# Designing a helical binder for a mycobacterial ANTAR domain

How does a small protein cover a greasy patch that has charged side chains on both sides of it? That is the problem posed by this helical site on the ANTAR domain protein of Mycolicibacterium brisbanense, where leucines and valines lie among arginines, acids and a lysine. Burying them together means finding a fit for the hydrocarbon without stranding the charges.

Target sequence: MRNFNEHTWGLSTSAISMNLFTVEPAELDSDTTAGAQALTDVAGIALLHQRAIGQRELLVTQLQGVLNDRLTIEQAKGVAAEQADISVGRAFALIRDYAHRRHLTLTDVAKRVVRHDLTIADLTSDIGATEP

Starting binder, 83 residues: SSDEEKKIKKIKKILDEFLKILEKLKKELKKKGNKELKATVEILIDLIYITLGFVDDEDFLDELEKILKIIRKLIIIIIEEAQ

Every structure here is modelled, and every statement about binding is a prediction drawn from those models rather than a measurement. Each step makes one or two substitutions in the parent sequence, meaning the best design so far, and is compared with it.

## The nonpolar patch and its borders

What follows from Leu47→Phe together with Glu81→Lys? Binder Leu47, in helix 2, rests on target Leu63, Gln64 and Leu67, while Glu81, in helix 3, forms a salt bridge with target Arg56. The variant is expected to be a much weaker binder, and the parent sequence stays. No reliable complex emerges. The ring may crowd the patch and lysine may repel the arginine, but the two effects cannot be separated.

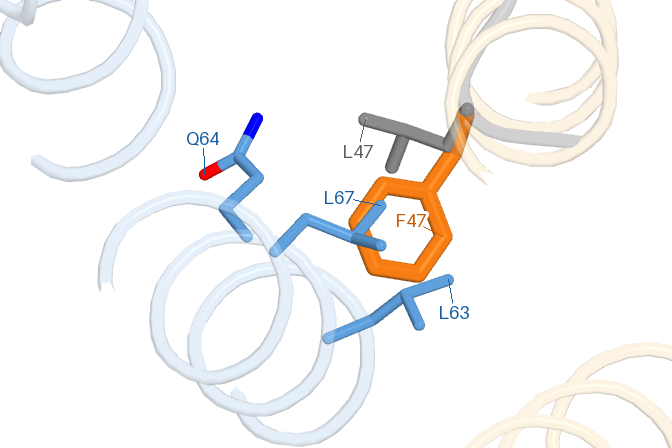
Leu47→Phe is overlaid on the parent pose by target Leu63, Gln64 and Leu67, with the old side chain gray, the new one orange and target residues blue. Only one of the repeated predictions is pictured each time, with dashes for its possible hydrogen bonds; the text follows the consensus of the predictions, so the two can differ.

What if Leu47→Phe is paired with Leu74→Val? Besides the leucine on the central patch, this replaces one in helix 3 that lies against target Arg56, Leu59 and Val60. Again a far weaker binder is expected, with no dependable placement on the target. Valine is shorter and less suited to a helix, so it may leave a gap, although the phenylalanine shared with the previous step could explain both results.

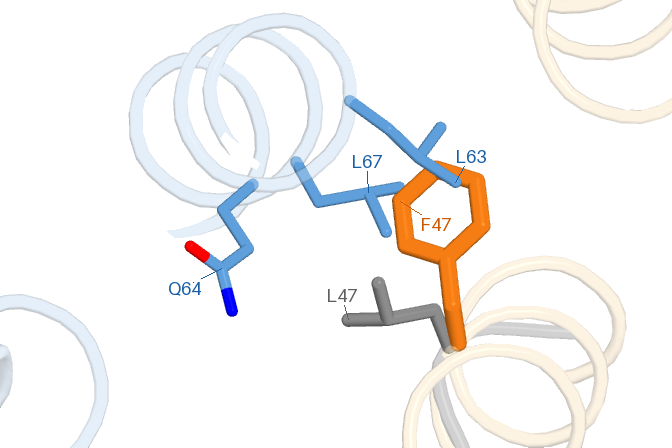
Leu47→Phe is overlaid on the parent pose beside target Leu63, Gln64 and Leu67.

How does the binder respond to Leu37→Tyr with Gln83→Leu? Its Leu37, in helix 2, leans on target Arg56, and its terminal Gln83 has no lasting target contact. The pair is expected to bind much more weakly and is dropped. The docking becomes uncertain, so contacts offer no explanation, though tyrosine could be too bulky beside the arginine.

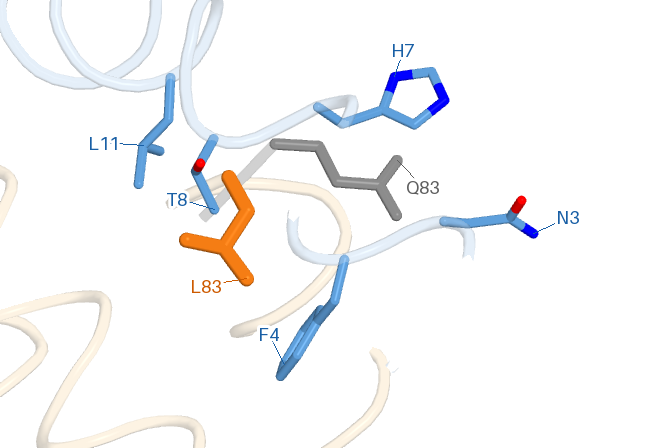
Gln83→Leu is overlaid on the parent pose near target Phe4, His7, Thr8 and Leu11.

What do Glu36→Phe and Phe60→Leu do together? Binder Glu36, in helix 2, sits near the like charge of target Glu57, and Phe60, in the loop between helices 2 and 3, lies against target Arg70. The prediction is a far weaker binder, so neither is kept. No trustworthy pose remains. Any relief of repulsion may be outweighed by losing a flat ring against the arginine, or the new ring at 36 may itself fit poorly.

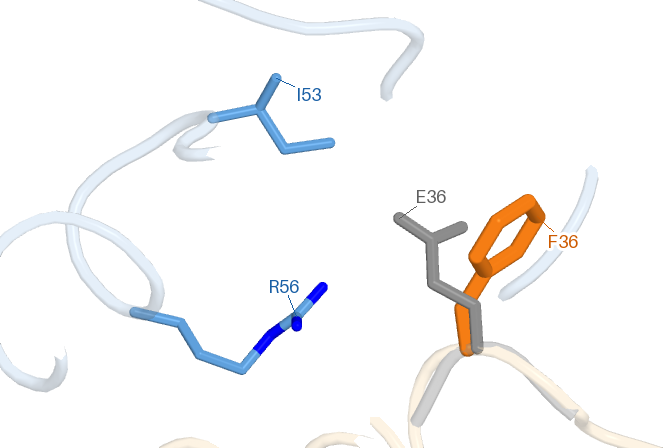
Glu36→Phe is overlaid on the parent pose near target Ile53 and Arg56.

Does Ile70→Leu make a difference? This helix 3 isoleucine meets target Leu59 and Leu63, and the substitution only moves a branch in the side chain. The variant is expected to be a weaker binder and is set aside. Its position on the target is unresolved, but since the two residues are isomers, shape probably matters here as well as greasiness.

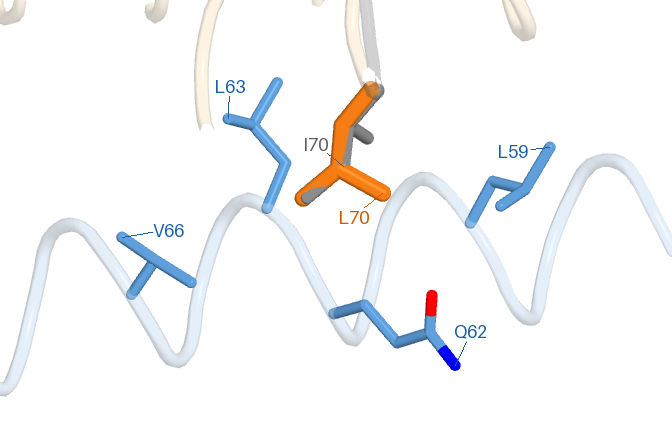
Ile70→Leu is overlaid on the parent pose among target Leu59, Gln62, Leu63 and Val66.

## Binder helices 1 and 3

What comes of Phe18→Asn and Glu28→Ile, both in helix 1? Binder Phe18 has no sustained target contact, and Glu28 only grazes target Thr8. This design is expected to be a stronger binder and becomes the parent sequence. Neither new residue holds a contact with the target, but the binder shifts and its Ile70 now also reaches target Gln62. The effect seems indirect, and the contacts do not show which substitution is responsible.

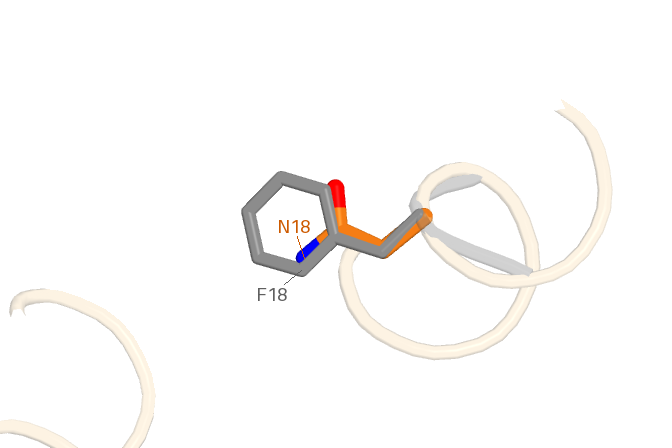
Phe18→Asn is shown with the old binder overlaid on the new pose and no target residue near enough to draw.

What is the effect of Glu63→Met? Binder Glu63, early in helix 3, makes no consistent contact with the target. A much stronger binder is expected, and the substitution is carried forward. Met63 settles against target Val66, Asp69 and Arg70. The pose moves too: binder Asp59 takes over from Asp57 as the salt-bridge partner of target Lys77, and binder Phe60 gains contact with target Glu74. A flexible, uncharged chain can probably cover the valine and the arginine's hydrocarbon stem, where glutamate would bring a negative charge toward target Asp69.

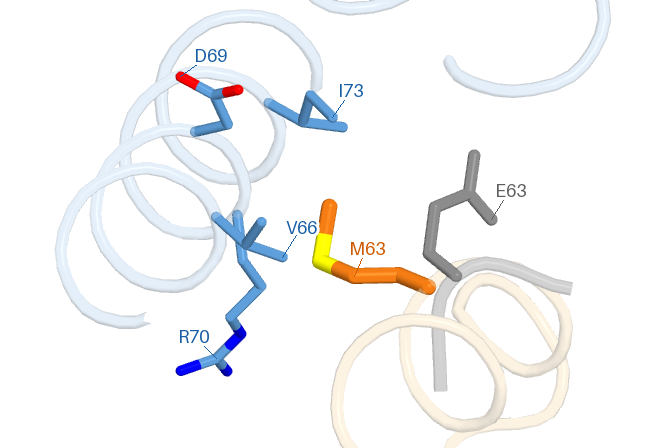
Glu63→Met is shown with target Val66, Asp69, Arg70 and Ile73.

Where does Glu81→Arg lead on its own? Binder Glu81 still holds its salt bridge to target Arg56. The variant is expected to be a far weaker binder, so the glutamate stays. The model finds no convincing complex, plausibly because attraction has become repulsion. The earlier lysine variant fits that reading, and here there is no second substitution to share the blame.

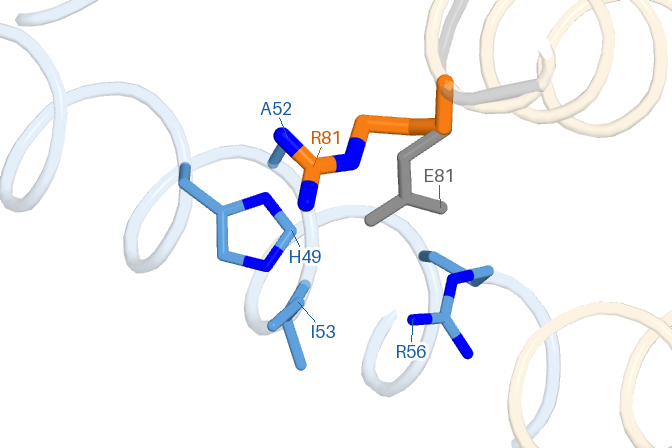
Glu81→Arg is overlaid on the parent pose near target Ala52, Ile53 and Arg56.

## The loop facing target Arg70 and Glu74

What does Phe60→Tyr change? The binder's ring now lies across target Arg70, Ile73 and Glu74. The variant is expected to be a stronger binder and takes over as the parent sequence. Tyr60 keeps all three contacts and adds a hydrogen bond to target Glu74. The likely benefit is that its hydroxyl gives the acid a partner without disturbing the packing.

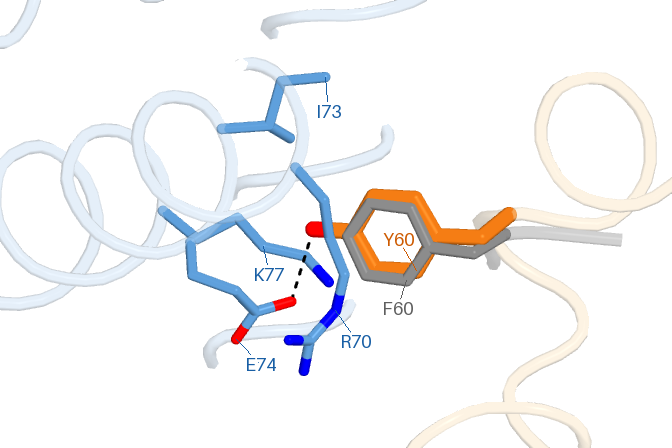
Phe60→Tyr is shown with target Arg70, Ile73, Glu74 and Lys77.

How does Tyr60→Lys compare? It puts a flexible, positive chain in place of the ring that covers target Arg70 and Ile73 and bonds to Glu74. Binding is expected to be much weaker, and tyrosine is retained. No reliable pose is found. Lysine could in principle pair with the glutamate, but it lacks a flat face and would bring its charge near target Arg70 and Lys77.

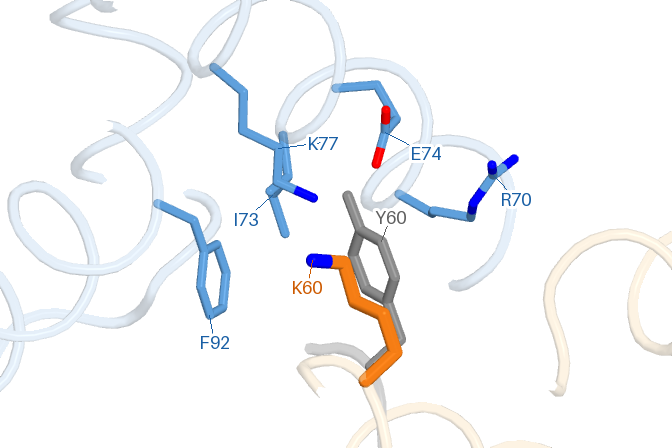
Tyr60→Lys is overlaid on the parent pose among target Arg70, Ile73, Glu74 and Lys77.

## The face of binder helix 2

What happens with Leu47→Ile? The binder's leucine still touches target Leu63, Gln64 and Leu67. The variant is expected to bind about as well as the parent sequence, which remains in place. Ile47 keeps both target leucines and loses Gln64. Nearby, binder Ile71 gains target Leu63 while binder Ile70 lets go of target Gln62. This position appears to accept either branching pattern, perhaps because the nonpolar contacts survive.

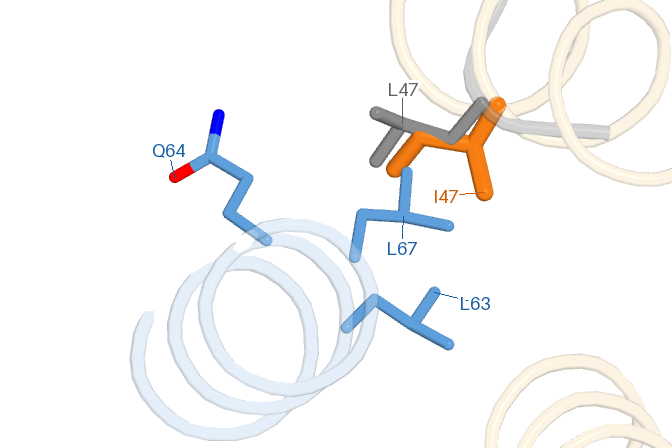
Leu47→Ile is shown against target Leu63, Gln64 and Leu67.

What about Thr40→Trp? The binder's small threonine both touches target Arg56 and hydrogen-bonds to it. The result is expected to be a weaker binder, so Thr40 stays. Tryptophan reaches more of the target, namely Trp9, Arg56, Glu57 and Val60, and binder Glu36 is no longer close to target Glu57. However, the hydrogen bond disappears and binder Glu81 stops packing against target Arg56. The wider coverage apparently fails to repay the disturbance around that arginine.

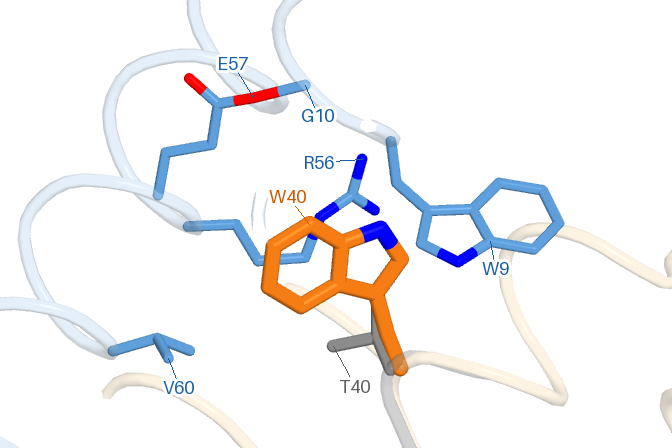
Thr40→Trp is shown near target Trp9, Arg56, Glu57 and Val60, with the old binder overlaid on the new pose.

## Along helix 3 and the adjoining loop

How do Met63→Asp and Ile67→Val fare together? Binder Met63 covers target Val66, Asp69 and Arg70, and binder Ile67, one turn along, touches target Leu63 and Val66. A far weaker binder is expected, and both are discarded. The binding mode is left undefined. Each substitution removes hydrocarbon from around target Val66, and aspartate puts an acid back near target Asp69, so either could contribute.

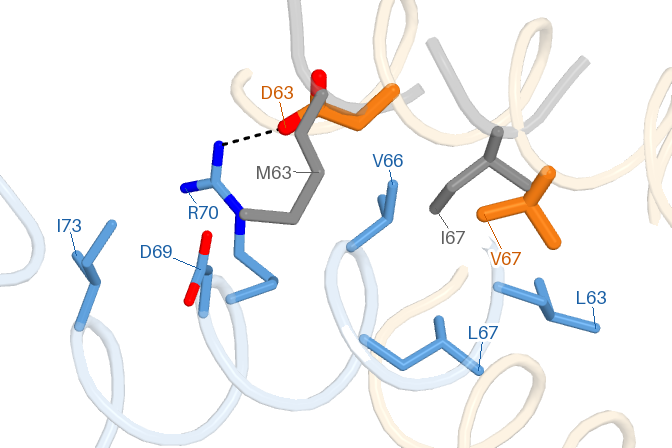
Met63→Asp and Ile67→Val are shown with target Leu63, Val66, Asp69 and Arg70.

What results from neutralizing two acids with Glu36→Val and Asp59→Asn? Binder Glu36 is near target Glu57, while Asp59, in the loop, pairs with target Lys77 and touches Phe92. The design is expected to be a much weaker binder and goes no further. Val36 makes no regular target contact. Asn59 still touches target Phe92 but has no salt bridge, and binder Glu81 loses contact with target Ala52. The missing charge pair is a likely cause, though the valine may share responsibility.

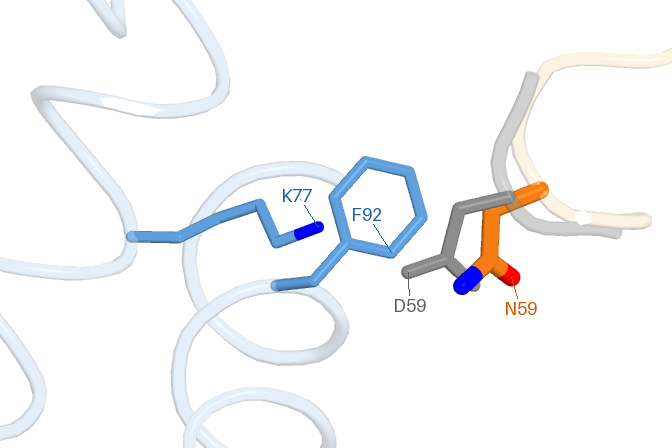
Asp59→Asn is shown beside target Lys77 and Phe92.

What if Met63→Ala accompanies Leu74→Phe? One shortens the binder side chain on target Val66, Asp69 and Arg70, and the other enlarges the one on target Arg56, Leu59 and Val60. The combination is expected to bind far more weakly, leaving the parent sequence unchanged. No credible docking remains. Alanine probably gives up the methionine's packing and the ring may be too large, but neither is tested alone.

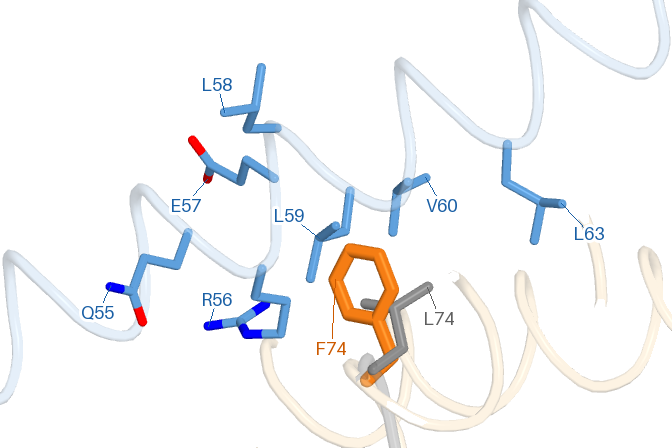
Leu74→Phe is overlaid on the parent pose near target Arg56, Leu59, Val60 and Leu63.

What does Tyr60→Ile do in the loop? The binder's tyrosine spans target Arg70, Ile73 and Glu74, with its hydroxyl bonded to the glutamate. The variant is expected to be a much weaker binder and is not adopted. Ile60 touches only target Arg70, losing the other two contacts and the hydrogen bond. With the leucine and lysine variants, this suggests that the position needs the reach and flatness of a ring.

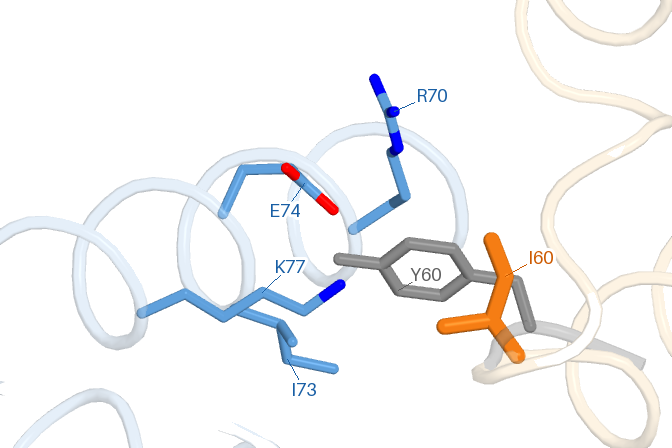
Tyr60→Ile is shown with target Arg70, Ile73, Glu74 and Lys77.

How does Asp59→Asn behave alongside Leu74→Tyr? Binder Asp59 engages target Lys77 and Phe92, and binder Leu74 sits against target Arg56, Leu59 and Val60. Expected binding is far weaker, so the parent sequence stands. The complex cannot be placed with confidence. Asparagine cannot form the salt bridge, and tyrosine may overfill the leucine's space, with no way to tell which matters more.

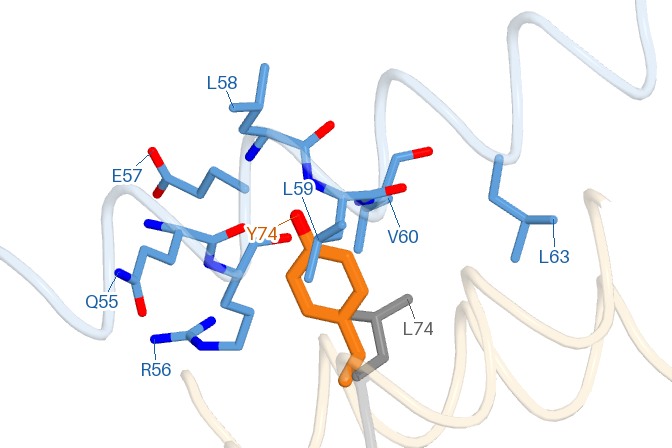
Leu74→Tyr is overlaid on the parent pose near target Arg56, Leu59, Val60 and Leu63.

## What this target wants from a binder

The best design carries Phe18→Asn, Glu28→Ile, Glu63→Met and Phe60→Tyr. It is expected to be a much stronger binder than the starting design, and its interface is modelled with confidence.

Its sequence is: SSDEEKKIKKIKKILDENLKILEKLKKILKKKGNKELKATVEILIDLIYITLGFVDDEDYLDMLEKILKIIRKLIIIIIEEAQ

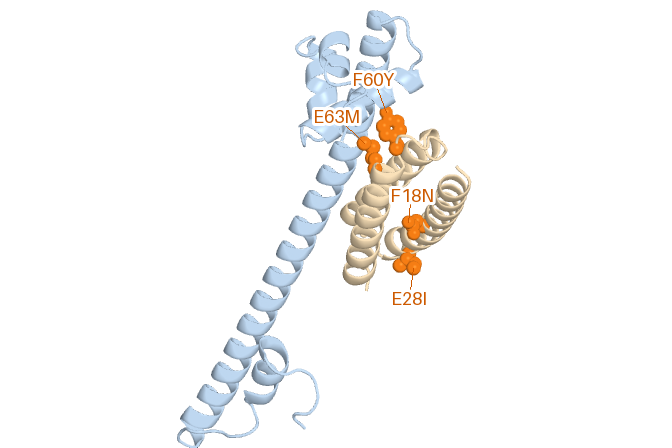
The final complex shows the target in pale blue, the binder in pale orange and the side chains that differ from the start as orange spheres.

The predictions favor medium-sized aliphatic side chains along the target's Leu59-to-Leu67 stretch: leucine or isoleucine at binder position 47, isoleucine at 67 and 70, and leucine at 74. The evidence at 67 and 74 comes only from paired substitutions. Toward target Arg70, they favor methionine at binder position 63 and an aromatic ring at 60, with tyrosine preferred because it can also bond to target Glu74.

At the two ends of the site, the models favor keeping specific polar partners: binder Thr40 and Glu81 for target Arg56, and probably binder Asp59 for target Lys77. They argue against positive charge at binder positions 60 or 81, tryptophan at 40 and leucine at 70. Less certainly, they also disfavor rings at 47 or 74 and short side chains at 63.